Mutating a nanobody against Protein Ves

The starting design is a nanobody that meets its target, Protein Ves, mainly through its CDR1 and CDR3 loops. Every structure and binding outcome described here comes from computation, not measurement.

Target sequence: MEYFDMRKMSVNLWRNAAGETREICTFPPAKRDFYWRASIASIAANGEFSLFPGMERIVTLLEGGEMLLESADRFNHTLKPFQPFAFAADQVVKAKLTAGQMSMDFNIMTRLDVCKAKVRIAERTFTTFGSRGGVVFVINGAWQLGDKLLTTDQGACWFDGRHTLRLLQPQGKLLFSEINWLAGHSPDQVQ

Starting nanobody: QVQLQESGGGLVQAGGSLRLSCAASGRTWRINNMGWFRQAPGKEREFVAAIILLDGKTYDADSVKGRFAISRDNAKNTVYLQMNSLKPEDTAVYYCAANASFRNINSEESYRYWGQGTQVTVSS

Backbone model:
């Protein structure tokens, strides 16, 4: 179990100065040739997503103005708050900020044919199904995970086990991404 | 959300120099630019200088051009205002400001976050 807080995370500035990335975790941990990776991006100008051949990316807008995502001849998609959008990360995808405001988004990348992510927004207490990977990020409210209290801009990632996220107040919003390993693949076999 | 703390204000003789600092804390990933405004007694608050945090591009008011320089230290979430060749008319409360917008960076209405201000007094 690895806890994180946006206030304490290291920042990776994009080459084109259009944004910055805060890495949450990778699997395997701290490896550049990962099978899956979670991060938060802050986007302050029109620009392009980095290429990651062999990966799928799911982007979820958390805060700020809507973004138009364009891949020439493949798609033209308006990214709306809390609506995950998936695309192959080997394409050039341009992001356009439609309201002149910076945006904050959650990114999860998974290696094609090895594992797959799902992303959803939780507004109630839940228990995970014991998938071999997960990430939670608190959008608002107070959430209990074991003995850890998580509030806005805090979260956790894990690589095994079942976990309960308890909403402690009547209202709250939390992003949950789970990682499912595809047939014939296991995190124990690839480490 | 974002908290701004100014420092470095004080009393200085005309022709002197002063360096203001503004440190940002909290949700700093939500700001794109930082700047300085000033307000003299009985006057409206006016734009002084601003910097885009990601690319370092700067903007200066005509009244301070060539005398004041804004700079950044992104590792510290801090911007600086170097004020040289100070004049009595530069006497004001100087406010640090920040926003998430990349438009209208010289307009007070574009800035969401404000510091408490620091007094600069230039004596003749």
């Amino acid at each position: 179990m690895e806890y994180f807080d946006m206030r304490k995370m290291s920042v990776n500035l994009w080459r084109n100065a259009a944004g910055e990335t805060r890495e949450i975790c990778t699997f395997p941990p701290a490896k550049r040739d990962f099978y899956w990776r979670a991060s938060i991006a802050s986007i302050a100008a029109n620009g392009e997503f980095s290429l990651f051949p062999g990966m799928e990316r799911i982007v979820t807008l958390l805060e700020g103005g809507e973004m138009l995502l364009e891949s020439a001849d493949r798609f033209n998609h308006t990214l709306k708050p809390f609506q995950p959008f998936a695309f192959a990360a080997d394409q050039v995808v341009k992001a356009k900020l439609t309201a002149g405001q910076m945006s904050m988004d959650f990114n999860i990348m998974t290696r094609l044919d090895v594992c797959k992510a799902k992303v959803r927004i939780a507004e109630r207490t839940f228990t995970t199904f014991g998938s071999r990977g997960g990430v939670v990020f608190v959008i608002n409210g107070a959430w209990q995970l074991g003995d850890k209290l998580l509030t806005t801009d805090q979260g956790a990632c894990w690589f095994d086990g079942r976990h309960t996220l308890r909403l402690l107040q009547p209202q709250g919003k939390l992003l949950f991404s789970e990682i499912n390993w595809l047939a014939g693949h296991s995190p124990d076999q690839v480490q | 959300q974002v908290q701004l703390q100014e420092s470095g204000g004080g009393l200085v003789q005309a022709g002197g120099s002063l360096r203001l600092s503004c440190a940002a804390s909290g949700r700093t990933w939500r700001i794109n630019n930082m700047g300085w405004f000033r307000q003299a007694p009985g006057k409206e608050r006016e734009f002084v200088a601003a910097i885009i945090l990601l690319d370092g591009k700067t903007y200066d008011a005509d009244s301070v051009k060539g005398r004041f320089a804004i700079s950044r230290d992104n590792a510290k979430n801090t911007v600086y205002l170097q004020m040289n060749s100070l004049k009595p008319e530069d006497t004001a409360v100087y406010y640090c400001a920040a926003n998430a917008s990349f438009r209208n960076i010289n307009s007070e209405e574009s800035y969401r976050y404000w510091g408490q201000g620091t007094q600069v007094t230039v004596s003749s």

Residues are numbered sequentially along each chain, without an antibody numbering scheme. In CDR1, Arg27 forms salt bridges with the target's Glu63 and Asp153, and Arg30 leans on that same glutamate. Trp29 rests against the target's Met6, Arg7, Arg22 and Asp153. Leu54 in CDR2 touches the target's Ala17. In CDR3, Ala100 meets the target's Met102, and Phe102 lies across its Ala44, Leu97, Gly100 and Gln101. Each trial mutates the current lead, the best nanobody so far, and is judged against it.

The first trial changes Ile31 to Val in CDR1 and Phe102 to Gly in CDR3. The model rates this variant less likely to bind and cannot place it reliably. Ile31 only grazes the target's Met102, whereas glycine removes a well-packed ring, but the two effects cannot be separated.

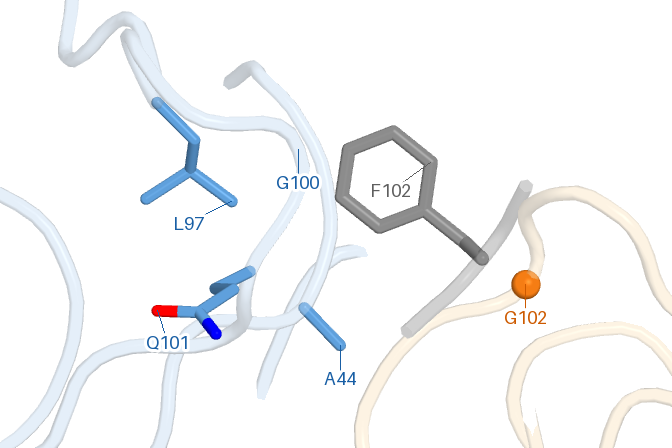
Phe102 to Gly, overlaid on the earlier pose near target Ala44, Leu97, Gly100 and Gln101, with the old side chain gray, the new one orange and target residues blue. Throughout, dashed lines are the polar contacts of just the one model drawn; only those that persist from model to model count as bonds in the text.

Next come Gly26 to Trp in CDR1 and Asp55 to Gly in CDR2. Binding becomes less likely by the model, and the pose is uncertain. The original residues merely brush the target's Arg7 and Ala17, respectively, so lost contacts explain little. Adding or removing a glycine may alter loop shape.

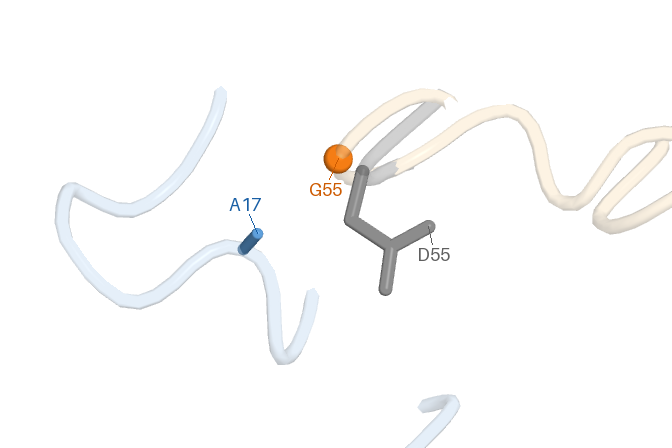
Asp55 to Gly, overlaid on the earlier pose beside target Ala17.

The third trial pairs Ile31 to Leu with Phe102 to Val. This variant is predicted to be more likely to bind and becomes the current lead. The nanobody shifts, letting the backbone of Val102 hydrogen-bond to that of the target's Ala44, while Leu31 skims the target's Glu20. Trp29 gains contact with the target's Met104, though Arg27 and Arg30 let go of its Glu63. A smaller side chain at 102 may allow the backbones to approach.

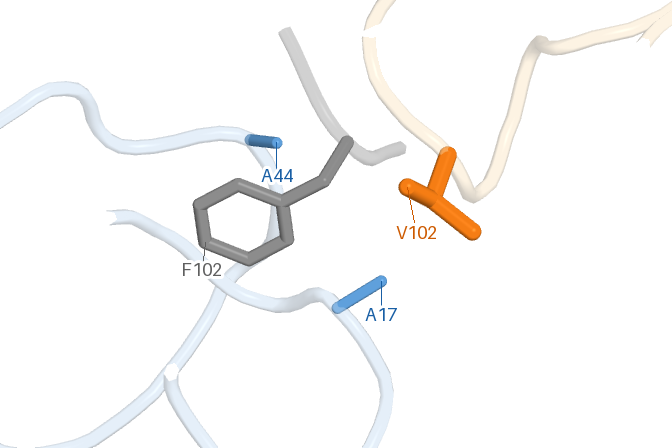
Phe102 to Val near target Ala17 and Ala44, with the old binder overlaid on the new pose.

Changing Val102 back to Phe makes binding far less likely in the model, with no dependable pose. Leu31 is still present, so it cannot deliver the previous gain by itself. Compact valine appears to fit beside the target's Ala44 better than an aromatic ring does.

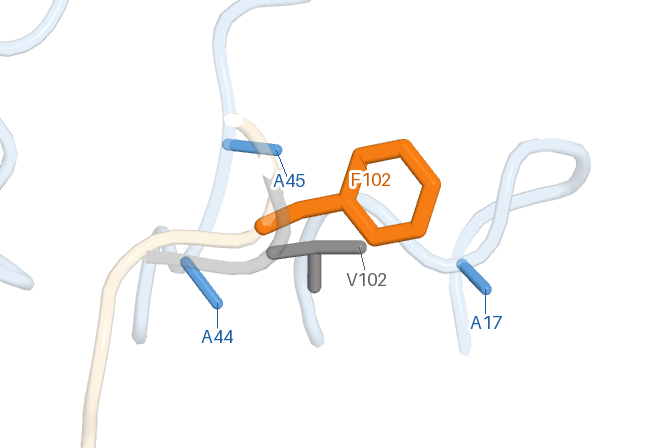
Val102 to Phe near target Ala17, Ala44 and Ala45.

The fifth trial changes Asn99 to Gly in CDR3. The model finds the result far more likely to bind, and it becomes the current lead. Asn99 lay against the target's Met102, while glycine makes no lasting contact. The pose moves again: Trp29 leaves the target's Met104, but Arg27 and Arg30 regain its Glu63, and Arg30 hydrogen-bonds to its Met102 backbone. Removing a side chain may give CDR1 room to settle.

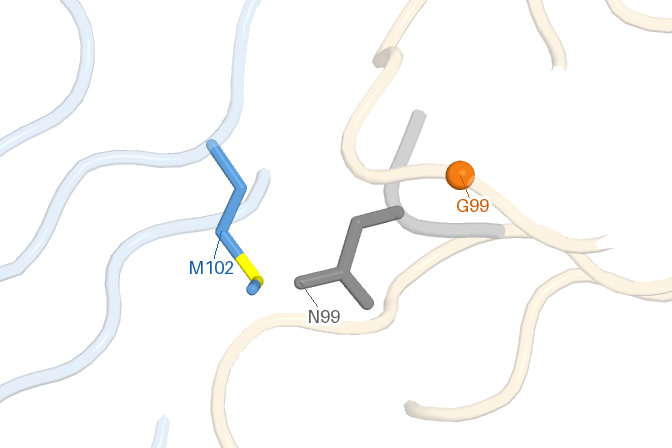
Asn99 to Gly beside target Met102.

With Trp29 to Tyr in CDR1, predicted binding becomes more likely, and this mutation is also kept. Tyrosine preserves the packing against the target's Met6, Arg7 and Asp153 and adds hydrogen bonds to the latter two. A ring bearing a hydroxyl seems well suited to this partly charged patch. In CDR3, the nanobody's Arg103 also gains a hydrogen bond to the target's Leu97 backbone.

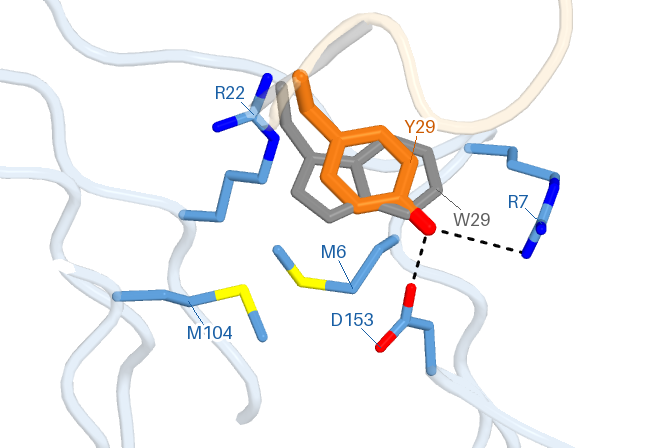
Trp29 to Tyr among target Met6, Arg7, Arg22, Met104 and Asp153.

The seventh trial, Arg30 to Asn, yields a nanobody that the model considers far less likely to bind and cannot position with confidence. In the current lead, Arg30 forms a salt bridge with the target's Glu63, lies along its Met104 and hydrogen-bonds to the backbone of its Met102 and Ser103. Asparagine probably lacks both the reach and the charge for this.

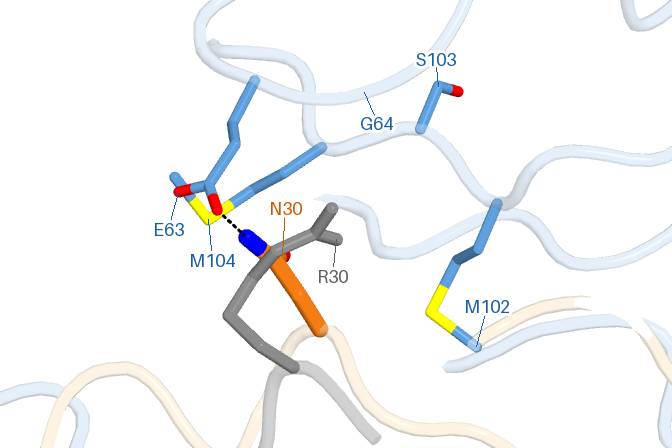
Arg30 to Asn near target Glu63, Met102, Ser103 and Met104.

Tyr29 to Asn is then combined with Asn32 to Ser, both in CDR1. The predicted chance of binding falls sharply, and no clear pose emerges. The first mutation removes the ring lying on the target's Met6, Arg7 and Asp153, and the second shortens a side chain that touches its Met102. Either could be responsible.

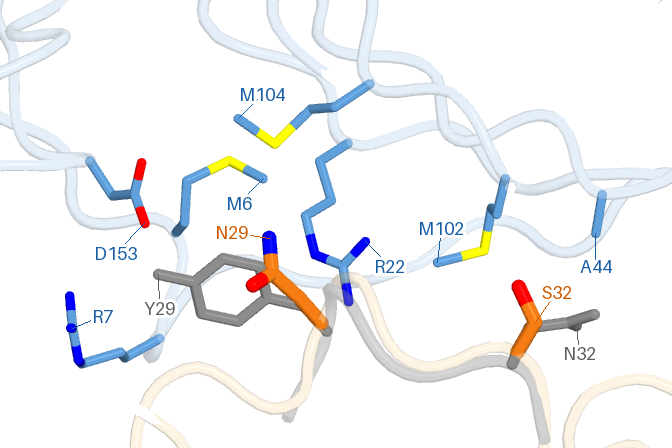
Tyr29 to Asn and Asn32 to Ser, overlaid on the earlier pose near target Met6, Arg7, Met102 and Asp153.

Ala100 to Asp in CDR3 leaves the nanobody about as likely to bind, by the model, so the current lead stays. Aspartate keeps the backbone hydrogen bond with the target's Met102 and adds packing and a hydrogen bond with its Gln101. However, the nanobody's Ser101 and Arg103 lose hydrogen bonds to the backbone of target Gly100 and Leu97, respectively. Gains and losses may cancel.

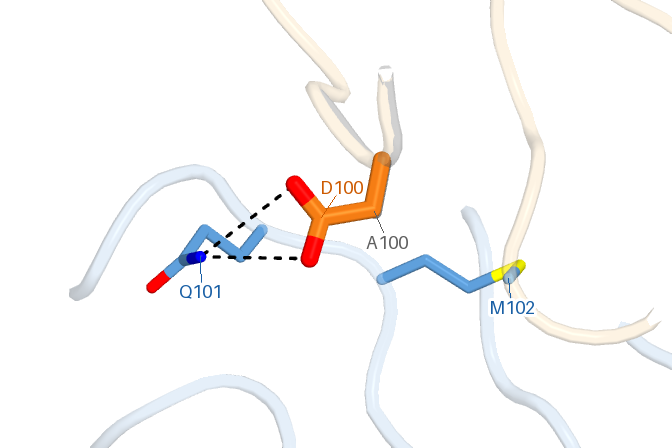
Ala100 to Asp beside target Gln101 and Met102.

The tenth trial makes Arg30 to Gln and Leu31 to Phe. This pair is modelled as far less likely to bind, without a trustworthy pose. Glutamine cannot form a salt bridge with the target's Glu63, and phenylalanine adds bulk where leucine just grazes its Met102. Losing arginine could be enough, but the ring is not tested alone.

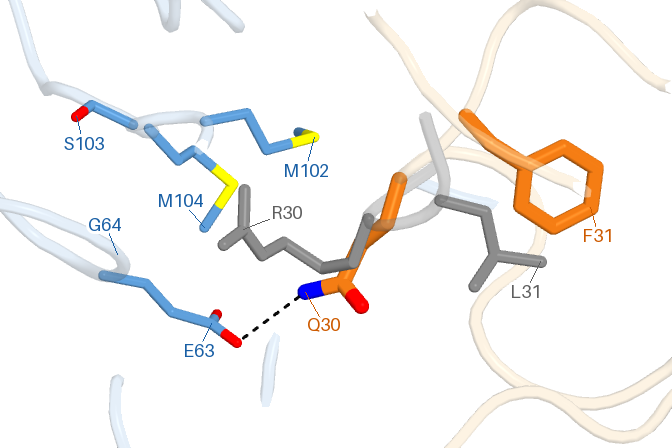
Arg30 to Gln and Leu31 to Phe near target Glu63, Met102, Ser103 and Met104.

Leu31 to Val, on its own, makes the nanobody far less likely to bind in the prediction. Both residues make only glancing contact with the target's Met102, so the explanation seems to lie nearby. Arg27 loses its salt bridge with the target's Glu63 and ends up near the like-charged target Arg7, while Arg30 loses contacts with target Met102 and Met104. Position 31 may help shape the loop that presents these arginines.

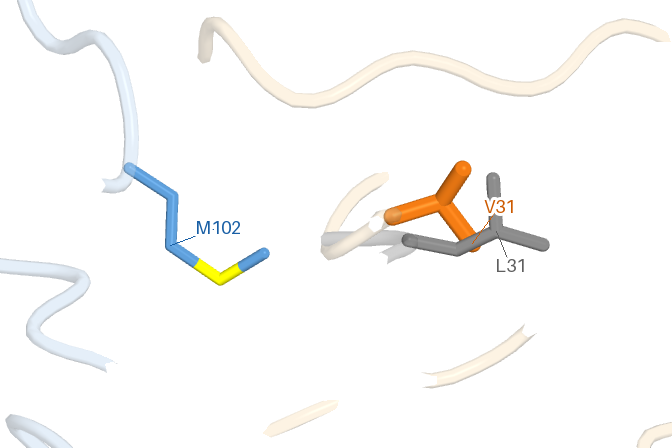
Leu31 to Val beside target Met102.

The twelfth trial changes Arg30 to His. Binding is far less likely according to the model, which finds no convincing pose. Histidine is shorter and mostly uncharged at neutral pH. Like asparagine and glutamine, it presumably cannot engage the target's Glu63 and the nearby backbone together.

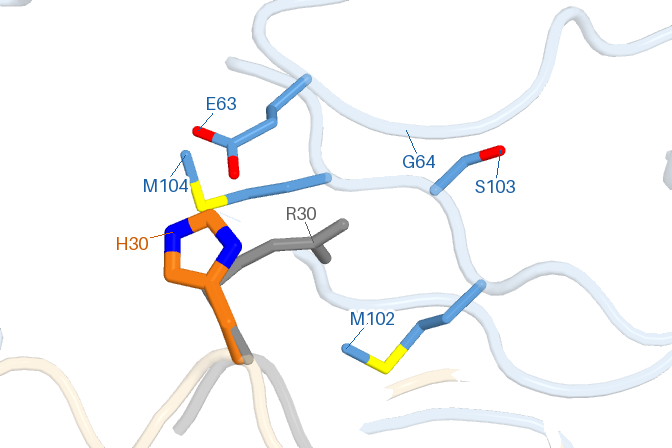
Arg30 to His near target Glu63, Met102, Ser103 and Met104.

After Ser101 to Asn in CDR3, the model judges binding far less likely. Serine hydrogen-bonds to the backbone of the target's Gly100, whereas asparagine rests against its Gln101. The nanobody's Val102 also loses touch with target Ala44 and Leu97, and Arg30 loses its bond to the target's Met102 backbone. The larger side chain may push CDR3 out of place.

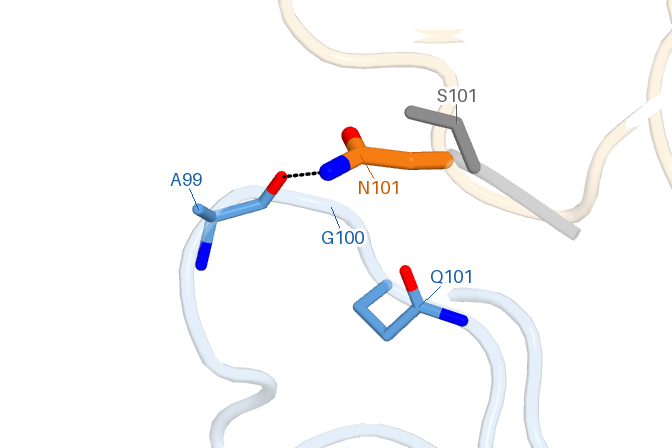
Ser101 to Asn near target Ala99, Gly100 and Gln101.

Leu54 to Tyr in CDR2 is next tried with Ala100 to Gly in CDR3. The variant comes out far less likely to bind, and its modelled placement is unreliable. Leu54 nestles against the target's Leu13 and Gly19, where tyrosine may be too large. Glycine could instead loosen the backbone that pairs with the target's Met102. Neither cause is isolated.

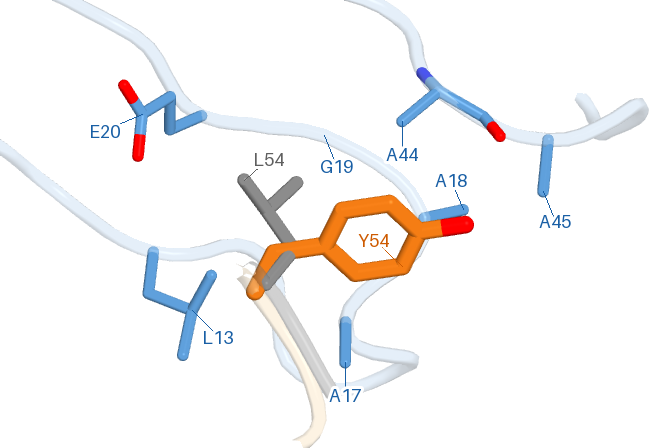
Leu54 to Tyr, overlaid on the earlier pose near target Leu13, Ala17, Gly19 and Glu20.

The fifteenth trial combines Leu54 to Pro with Arg103 to Leu. The model gives it a much lower likelihood of binding and no settled pose. Proline may distort CDR2, while leucine's side chain cannot copy arginine's hydrogen bonds to the backbone of the target's Leu97 and Thr98. Both mutations could contribute.

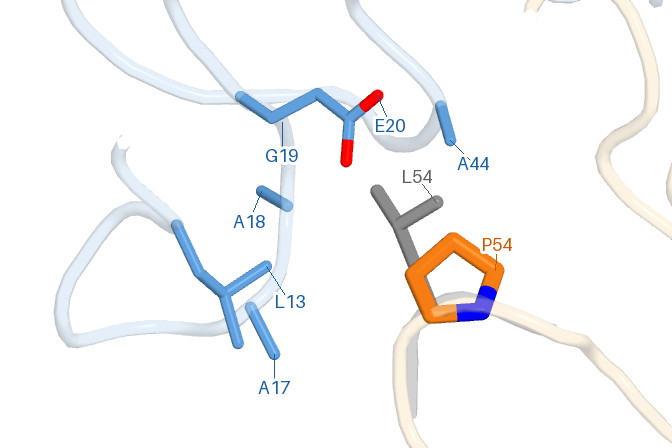
Leu54 to Pro, overlaid on the earlier pose near target Leu13, Ala17, Gly19 and Glu20.

Arg103 to Glu, in CDR3, is predicted to make binding less likely. Glutamate still lies against the target's Gly100 but loses the bonds to its Leu97 and Thr98, probably because a carboxylate cannot donate hydrogen bonds to backbone carbonyls. The nanobody's Ser101 also switches its hydrogen bond from the target's Gly100 backbone to its Gln101.

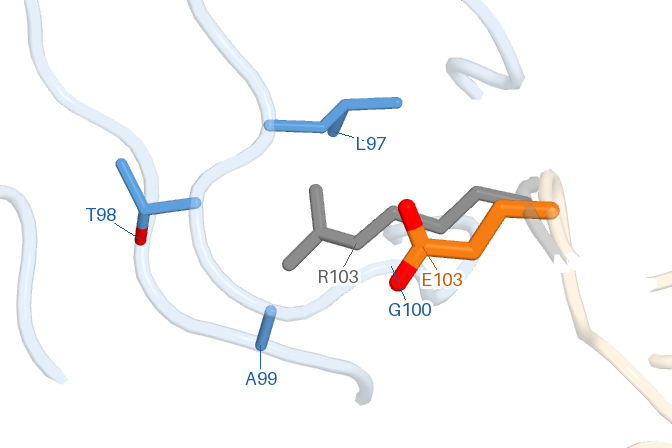
Arg103 to Glu near target Leu97, Thr98, Ala99 and Gly100.

The best design overall is the one from the sixth trial, carrying Trp29 to Tyr, Ile31 to Leu, Asn99 to Gly and Phe102 to Val. The model is confident in its interface and rates it far more likely to bind than the starting nanobody.

Final nanobody: QVQLQESGGGLVQAGGSLRLSCAASGRTYRLNNMGWFRQAPGKEREFVAAIILLDGKTYDADSVKGRFAISRDNAKNTVYLQMNSLKPEDTAVYYCAAGASVRNINSEESYRYWGQGTQVTVSS

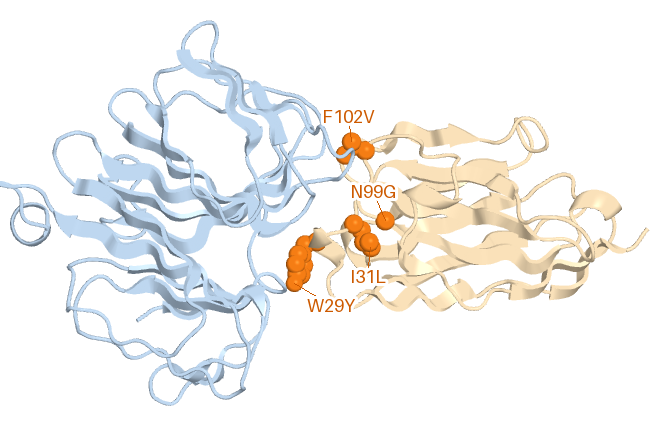
The whole final complex, with the target pale blue, the binder pale orange and side chains that differ from the start as orange spheres.

Against Protein Ves, the predictions favor a CDR1 with long, positive side chains, Arg27 and Arg30, facing the target's Glu63, with Arg27 also reaching its Asp153. Position 29 does best with a ring that can hydrogen-bond to the target's Arg7 and Asp153, and position 31 prefers leucine to valine despite its faint contact. In CDR2, Leu54 covers the target's Leu13 and Gly19, although its replacements are tested only alongside other mutations.

In CDR3, the predictions favor compact residues along the target's Leu97 to Met102 loop: glycine at 99, serine at 101 and valine at 102, followed by Arg103 to donate hydrogen bonds to the target's backbone. Position 100 accepts alanine or aspartate. They argue against a shorter, neutral residue at 30, valine at 31, extra bulk at 99, 101 or 102, and a negative charge at 103.